# Stepwise mutation of a minibinder against thiamine diphosphokinase

The target is thiamine diphosphokinase from Eubacteriales.

Target sequence: MGTYQGRHALIFAAAPETDYGYIRAFLREHPDALVACADGGLRHARALGLHPDFMISDRDSMTEVEGDDVILLRPEKDDTDSQSCLREVFRRGCREATLVCATGGRIDHMLANLSLLEEAKTLGGHLTILDPYNRVELHQGGRQEFIMPETFTYFSVVPMDAVLEGVTIENAKYELTNGTVTRVGMISTSNEAKPNSRFAVTIERGTALIIFSRDRVL

Starting binder sequence: SPSESRIEFLQKERKEFFALKRNAQEELAALGPSGKSKRRQLRFIIRFLSMLIHQVEDALAEEENQ

Here is the predicted structure of the unmutated complex.
Amino acid sequence: MGTYQGRHALIFAAAPETDYGYIRAFLREHPDALVACADGGLRHARALGLHPDFMISDRDSMTEVEGDDVILLRPEKDDTDSQSCLREVFRRGCREATLVCATGGRIDHMLANLSLLEEAKTLGGHLTILDPYNRVELHQGGRQEFIMPETFTYFSVVPMDAVLEGVTIENAKYELTNGTVTRVGMISTSNEAKPNSRFAVTIERGTALIIFSRDRVL
Amino acid sequence: SPSESRIEFLQKERKEFFALKRNAQEELAALGPSGKSKRRQLRFIIRFLSMLIHQVEDALAEEENQ
Repeated sequence: MGTYQGRHALIFAAAPETDYGYIRAFLREHPDALVACADGGLRHARALGLHPDFMISDRDSMTEVEGDDVILLRPEKDDTDSQSCLREVFRRGCREATLVCATGGRIDHMLANLSLLEEAKTLGGHLTILDPYNRVELHQGGRQEFIMPETFTYFSVVPMDAVLEGVTIENAKYELTNGTVTRVGMISTSNEAKPNSRFAVTIERGTALIIFSRDRVL
Repeated sequence: SPSESRIEFLQKERKEFFALKRNAQEELAALGPSGKSKRRQLRFIIRFLSMLIHQVEDALAEEENQ
């Protein structure tokens, strides 16, 4: 994780959200973040007192616009609002983006937002999805190192294929060497690593989500 | 019983995931030639839901063997 410090993009989606504390924490770590709003995300940026560098607008659904640039979707284009927003932040020179307000509300919208994890890789960048209890990244093979965030309790390797082959997990509470992972819950979920320590996940074949999580305190 | 309650929960999840998958498949089939980005998104969603359904079906089979 410390490979470089460039300008990070923060992208607001439109899912319901009432707890912005995790976003304020992100902004403290990335005070120069490029701020972008997908359609419907402007209200969240405004609640945080942010002025967007740009926003994507679908003329059929927008009643308010704000930002240095407003990029209108054309009727004939094939990108979704969120895909266009992701493409634009990478076009502007960001290599890393974080999407917030993306997991609440309708599950079909959440699934659509998860698809952006793969889209970011095809665009040559990296996307993280963040909410109050979760941080989600994509792992598409090979060995990847992670820093265990001190704000989360667990990490999980969630298969996106029926089988993950050649899985090695190093420097974690539950380790694995060249194993096979076929399901969530047995050896792949609720793993732990020492806060701020480095751990690694290798996948020889298959794609997974790496999910850092914590429980809601009641 | 806890085992019966868990089976009922898993069956409900399976039904919901199948419904979401069917909707995505129908949307994919209705796309014209120009929907490349949307097609990629729908294929990702279908792939992910297929994995979730597989997990639920494995969990249901495991409950039957208990």

All structures and binding outcomes below are computed by a model; none is measured.

## Step 1

Should the binder be mutated from E to K at position 16, R to H at 40, I to L at 45 and A to P at 59, recognition of the target is predicted to deteriorate sharply. The model cannot place the variant reliably. In the starting design, R40 forms a salt bridge with target E119, and I45 rests against target L111 and A112. Histidine is shorter than arginine and mostly neutral, and proline may distort the second helix, but the effects cannot be separated. The starting design remains the template, the best design so far and the basis for the next step.

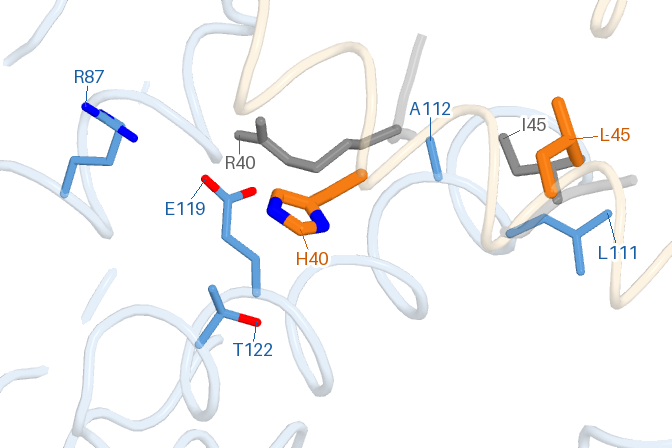
I to L at position 45 and R to H at 40 near target R87, L111, A112 and E119, with old side chains gray, new ones orange and target residues blue. Throughout, dashed lines are the polar contacts of just the one model drawn; the text follows the consensus of the predictions, so the two can differ.

## Step 2

It seems that the variant with G to R at position 35, Q to M at 41 and R to E at 43 binds more strongly than the template in the model. M41 gives up glutamine's hydrogen bond to target S115, but keeps the packing against A112 and S115 and also reaches T80. A flexible, nonpolar side chain may suit these small residues. R35 only grazes target K77 and D78, and position 43 makes no lasting contact. All three mutations are carried forward.

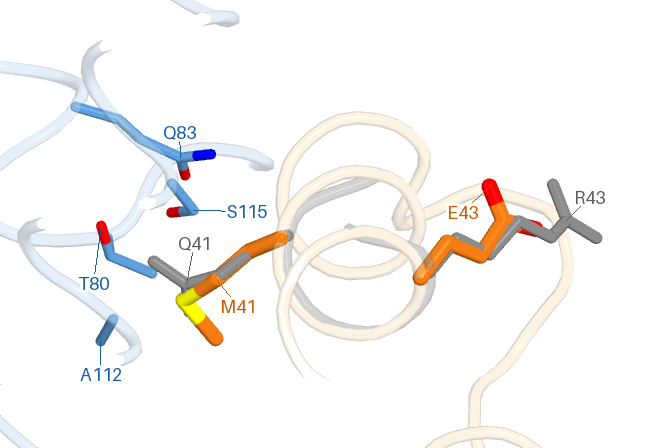
Q to M at position 41 and R to E at 43, with target T80, Q83, A112 and S115.

## Step 3

The mutations are L to V at position 20, K to A at 36, Q to S at 55 and D to R at 58. The predicted hold on the target is far looser, with no dependable bound structure. In the template, L20 touches target I107, while Q55 lies against target R183 and V184 and hydrogen-bonds to the V184 backbone. Shorter side chains may fall short of these partners, and R58 could repel R183. The template stands.

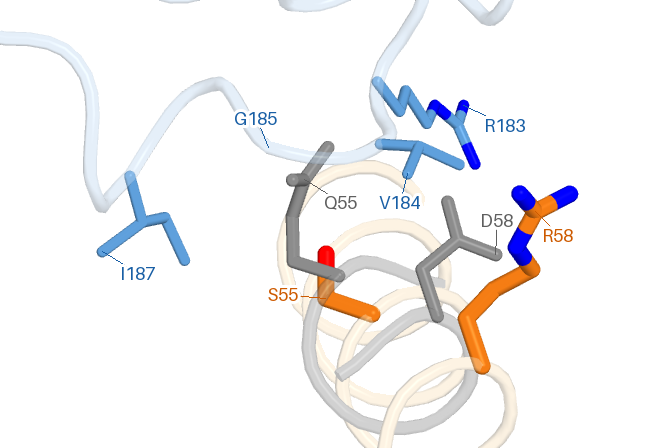
Q to S at position 55 and D to R at 58, with target R183, V184, G185 and I187.

## Step 4

Mutating R to Y at position 40, M to L at 41, F to Y at 44 and I to R at 45 likely makes the binder much looser than the template. No trustworthy complex emerges. F44 ordinarily sits against target L114, S115, E118 and M160, where an added hydroxyl may fit poorly. R45 would bring a charge to nonpolar L111 and A112, and Y40 cannot form the salt bridge to E119. None is kept.

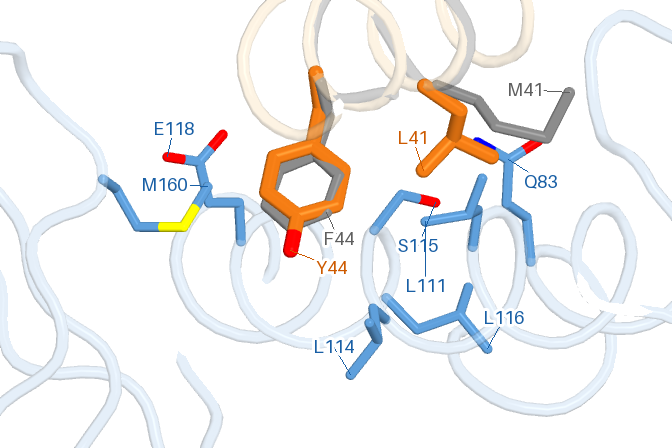
F to Y at position 44 and M to L at 41, overlaid on the template's pose, with target L111, L114, S115, E118 and M160.

## Step 5

With F to Y at position 17, L to F at 49 and D to K at 58, binding drops steeply, per the model, and the binder's placement becomes uncertain. The template's L49 meets target L111, where a rigid ring may not fit, and K58 would put a positive charge near target R183. F17 only brushes target I107. The template is unchanged.

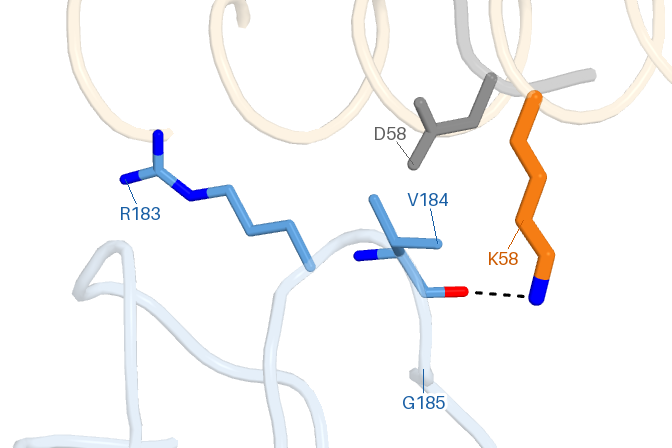
D to K at position 58, with target R183, V184 and G185.

## Step 6

Should R to M at position 40 and Q to I at 55 be introduced, recognition is expected to deteriorate greatly. The model settles on no reliable pose. Both mutations remove polar groups that the template uses: the charge paired with target E119 and the amide bonded to the target V184 backbone. Relieving R40's proximity to the like-charged target R87 apparently does not compensate. The pair is discarded.

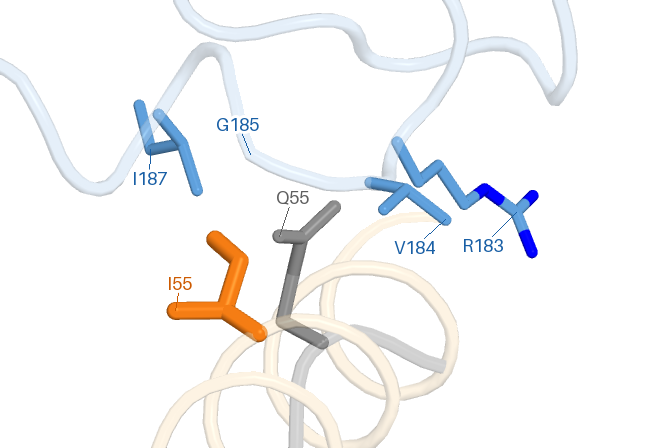
Q to I at position 55, with target R183, V184, G185 and I187.

## Step 7

The variant with F to L at position 17 and I to A at 45 seems to bind far less strongly than the template, and its computed pose is unreliable. Alanine would probably leave a gap where I45 meets target L111 and A112. This is the more plausible cause, given how little F17 touches target I107, but it is not isolated. Neither mutation is retained.

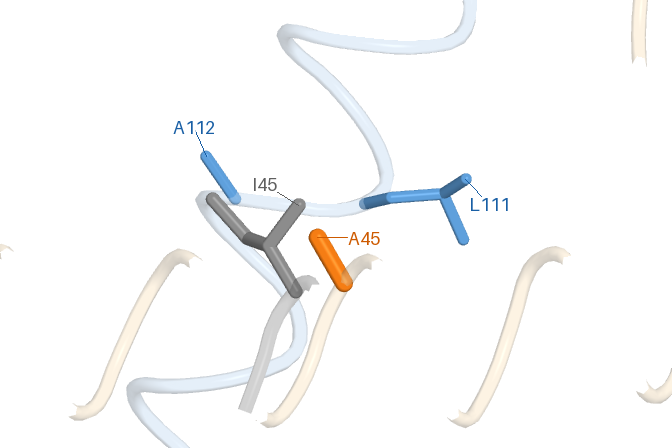
I to A at position 45, with target L111 and A112.

## Step 8

Here the mutations are S to A at position 37 and E to D at 62. The modelled hold on the target is tighter. A37 loses serine's contacts with target D78 and D79, keeping only a backbone hydrogen bond to Q83, while D62 preserves the salt bridge to target R183. The contacts do not explain the gain, although alanine's preference for helices may help. This variant becomes the template.

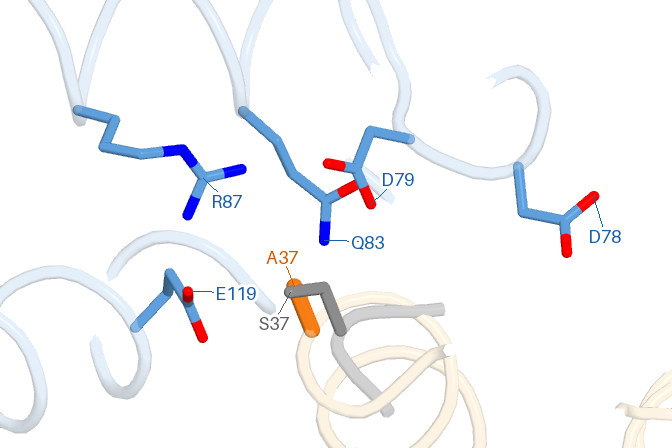
S to A at position 37, with target D78, D79, Q83, R87 and E119.

## Step 9

Mutating K to R at position 12, R to Y at 35, S to N at 50 and H to D at 54 likely gives a tighter binder than the template. H54 hardly engages the target, whereas D54 packs against target R183 and forms a salt bridge with it, as D62 loses its own. Binder D58 gains contact with target V184, and Q55 loses it. Y35 still lies against target D78, without arginine's salt bridge. N50 skims R183, and position 12 stays out of contact. The new charge pair may contribute, though no mutation can be credited alone. All four are carried forward.

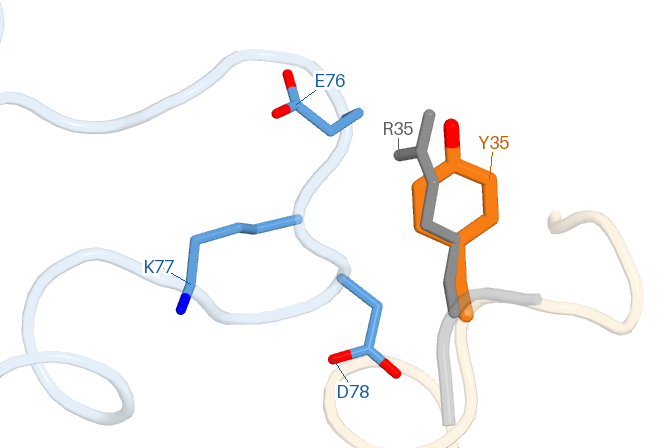
R to Y at position 35, with target E76, K77 and D78.

## Step 10

With A to K at position 24 and E to R at 64, binding holds about steady, per the model. K24 makes only glancing contact with target D108, position 64 has no stable partner, and binder D54 loses its packing against target R183. These peripheral charges appear to add little, and the template is kept.

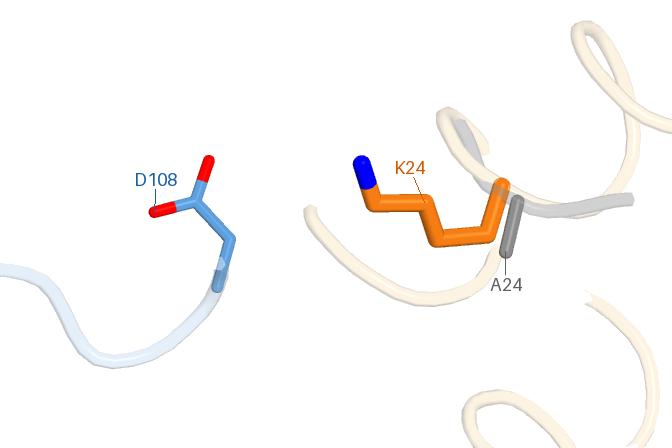
A to K at position 24, with target D108.

## Step 11

Should K to Y at position 36, L to N at 49, M to A at 51 and D to Q at 58 be combined, predicted recognition deteriorates severely. No credible bound arrangement is found. N49 would set a polar amide against nonpolar target L111, and A51 would probably lose methionine's contact with target R183. Either could undermine the interface, as could the other mutations. The template stays.

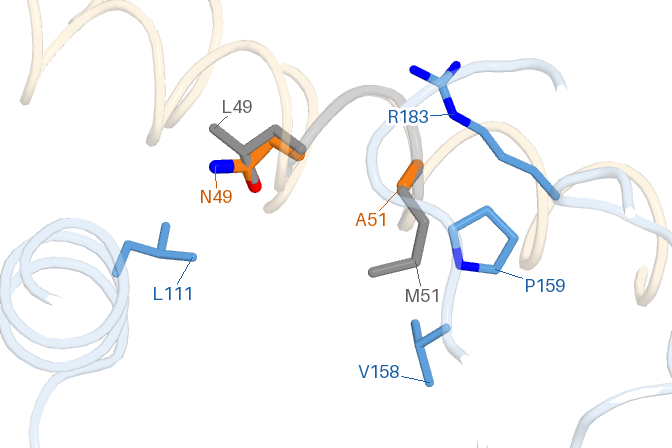
M to A at position 51 and L to N at 49, overlaid on the template's pose, with target L111, V158, P159 and R183.

## Step 12

It seems that the variant with E to Q at position 16, A to N at 37, R to K at 40 and D to Q at 58 binds much less strongly than the template in the model. N37 adds a hydrogen bond to target D79, binder R47 gains a salt bridge to target D161, Q58 still meets V184, and Q16 grazes I107. K40, however, scarcely reaches target E119, and that salt bridge disappears. This suggests that position 40 needs arginine's reach as well as its charge. The mutations are dropped.

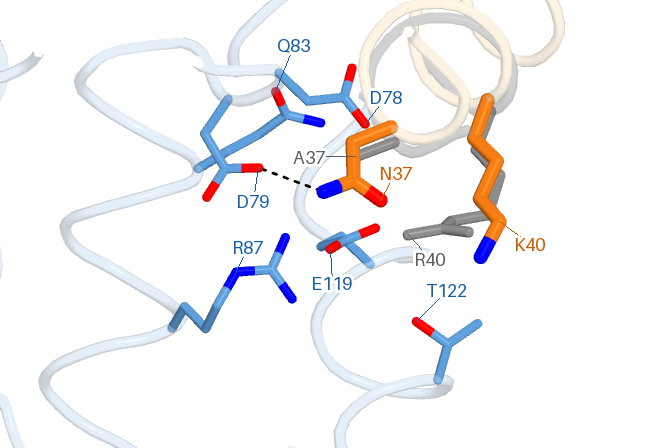
A to N at position 37 and R to K at 40, with target D78, D79, Q83, R87 and E119.

## Step 13

The mutations are K to F at position 36, K to R at 38 and F to M at 48. The computed hold is looser. M48 keeps target L111 and M160 but loses L114, suggesting that the aromatic ring fills this hydrophobic patch better. Packing also lapses between binder L20 and target I107, and between binder D54 and target R183. F36 retains the backbone hydrogen bond to target D78, and R38 makes only light contacts. The template is retained.

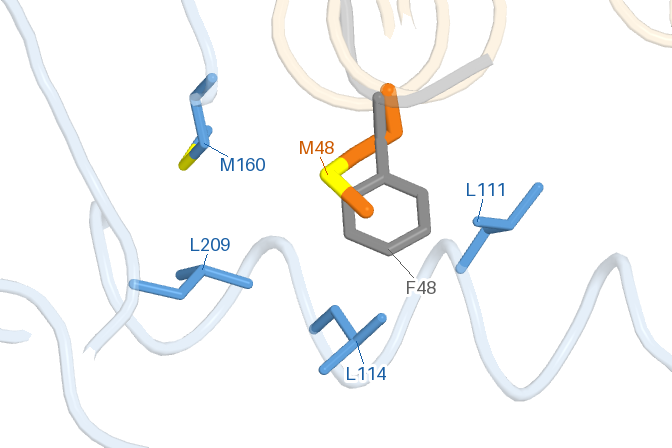
F to M at position 48, with target L111, L114, M160 and L209.

## Step 14

Mutating K to H at position 36, K to M at 38 and L to H at 49 likely leaves the binder far looser than the template, without a well-defined pose. H49 would place a polar ring against target L111. Losing both lysines may also weaken attraction to the acidic target loop bearing D78 and D79. None is carried forward.

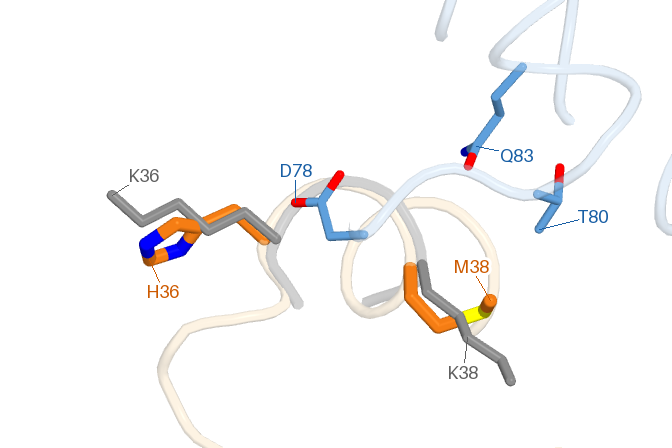
K to M at position 38 and K to H at 36, overlaid on the template's pose, with target D78, T80 and Q83.

## Step 15

With M to F at position 41 and F to V at 44, binding falls heavily, per the model, which cannot position the variant with confidence. A ring at 41 may crowd target T80, A112 and S115, while valine is probably too small to span L114, S115, E118 and M160 as F44 does. Shape appears to matter, since both positions remain hydrophobic. The template stands.

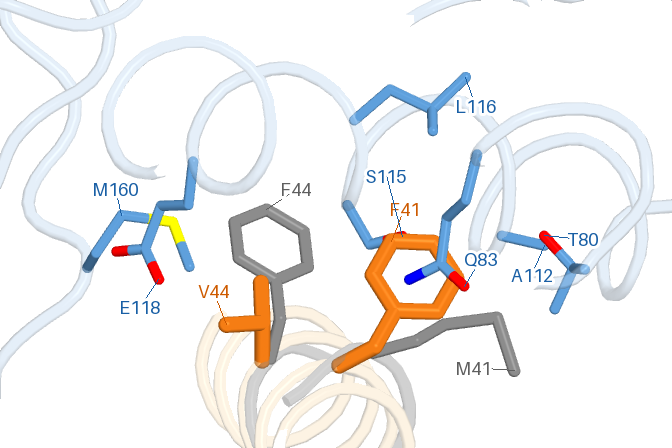
M to F at position 41 and F to V at 44, overlaid on the template's pose, with target T80, A112, S115, E118 and M160.

## Step 16

Should G to P at position 32, S to E at 34, E to K at 43 and M to Y at 51 be introduced, recognition is predicted to improve. Y51 keeps methionine's contact with target R183 and extends to V158 and P159, and binder R47 gains a hydrogen bond to the target M160 backbone. Positions 32 and 43 have no steady partners, and 34 still only brushes target D78. The broader aromatic packing is a plausible, though unisolated, cause. This variant becomes the template.

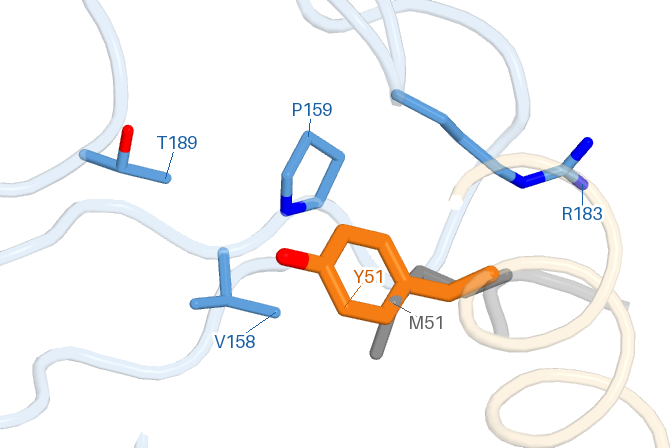
M to Y at position 51, with target V158, P159, R183 and T189.

## Step 17

The variant with A to E at position 37, K to Q at 38, R to L at 40 and D to Y at 58 seems, in the model, to bind far less strongly than the template. E37 forms a salt bridge with target R87 but sits near the like-charged E119, while L40 loses the salt bridge to E119 and the packing on T122. Q38 hydrogen-bonds to the target D78 backbone but gives up lysine's contacts with D79 and T80, and binder M41 also loses T80. Y58 still meets target V184. The losses apparently outweigh the new bonds, and the template is kept.

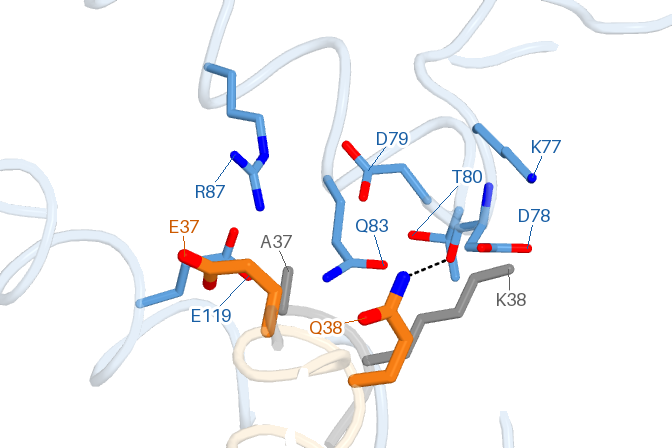
K to Q at position 38 and A to E at 37, with target D78, D79, T80, R87 and E119.

## Final design and target preferences

The best design is that of step 16, which builds on steps 2, 8 and 9. It has a confidently modelled interface and is predicted to bind far better than the starting design.

Final binder sequence: SPSESRIEFLQRERKEFFALKRNAQEELAALPPEYKAKRRMLKFIIRFLNYLIDQVEDALADEENQ

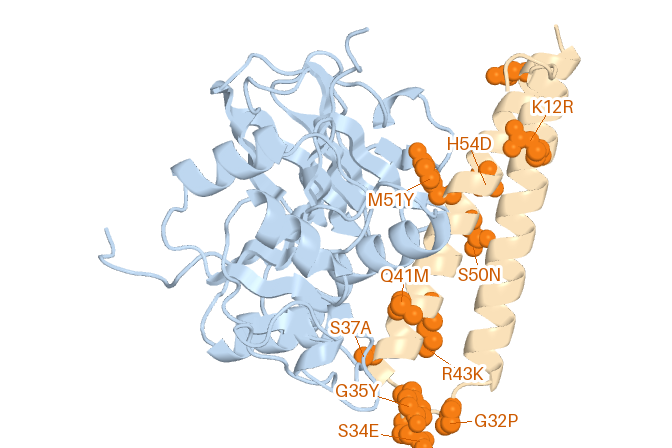
The final complex, with the target pale blue, the binder pale orange and side chains that differ from the start as orange spheres.

The predictions favor a closely fitted hydrophobic face on the binder's second helix. Flexible M41 meets target T80, A112 and S115; aromatic F44 and F48 cover L114 and M160; and aliphatic I45 and L49 meet L111. Y51 extends this face to target V158 and P159, while F17 and L20 on the first helix rest on I107.

Around this core, the model favors binder R40 paired with target E119, R47 with E118 and D54 with R183, plus a small residue at 37 and K38 beside the acidic loop. Every variant that replaces R40, I45, L49 or D58 is predicted to be far worse, though always alongside other mutations. The predictions therefore argue against replacing these residues, shrinking the core's aromatic rings, placing polar groups against target L111 or bringing positive charge toward target R183.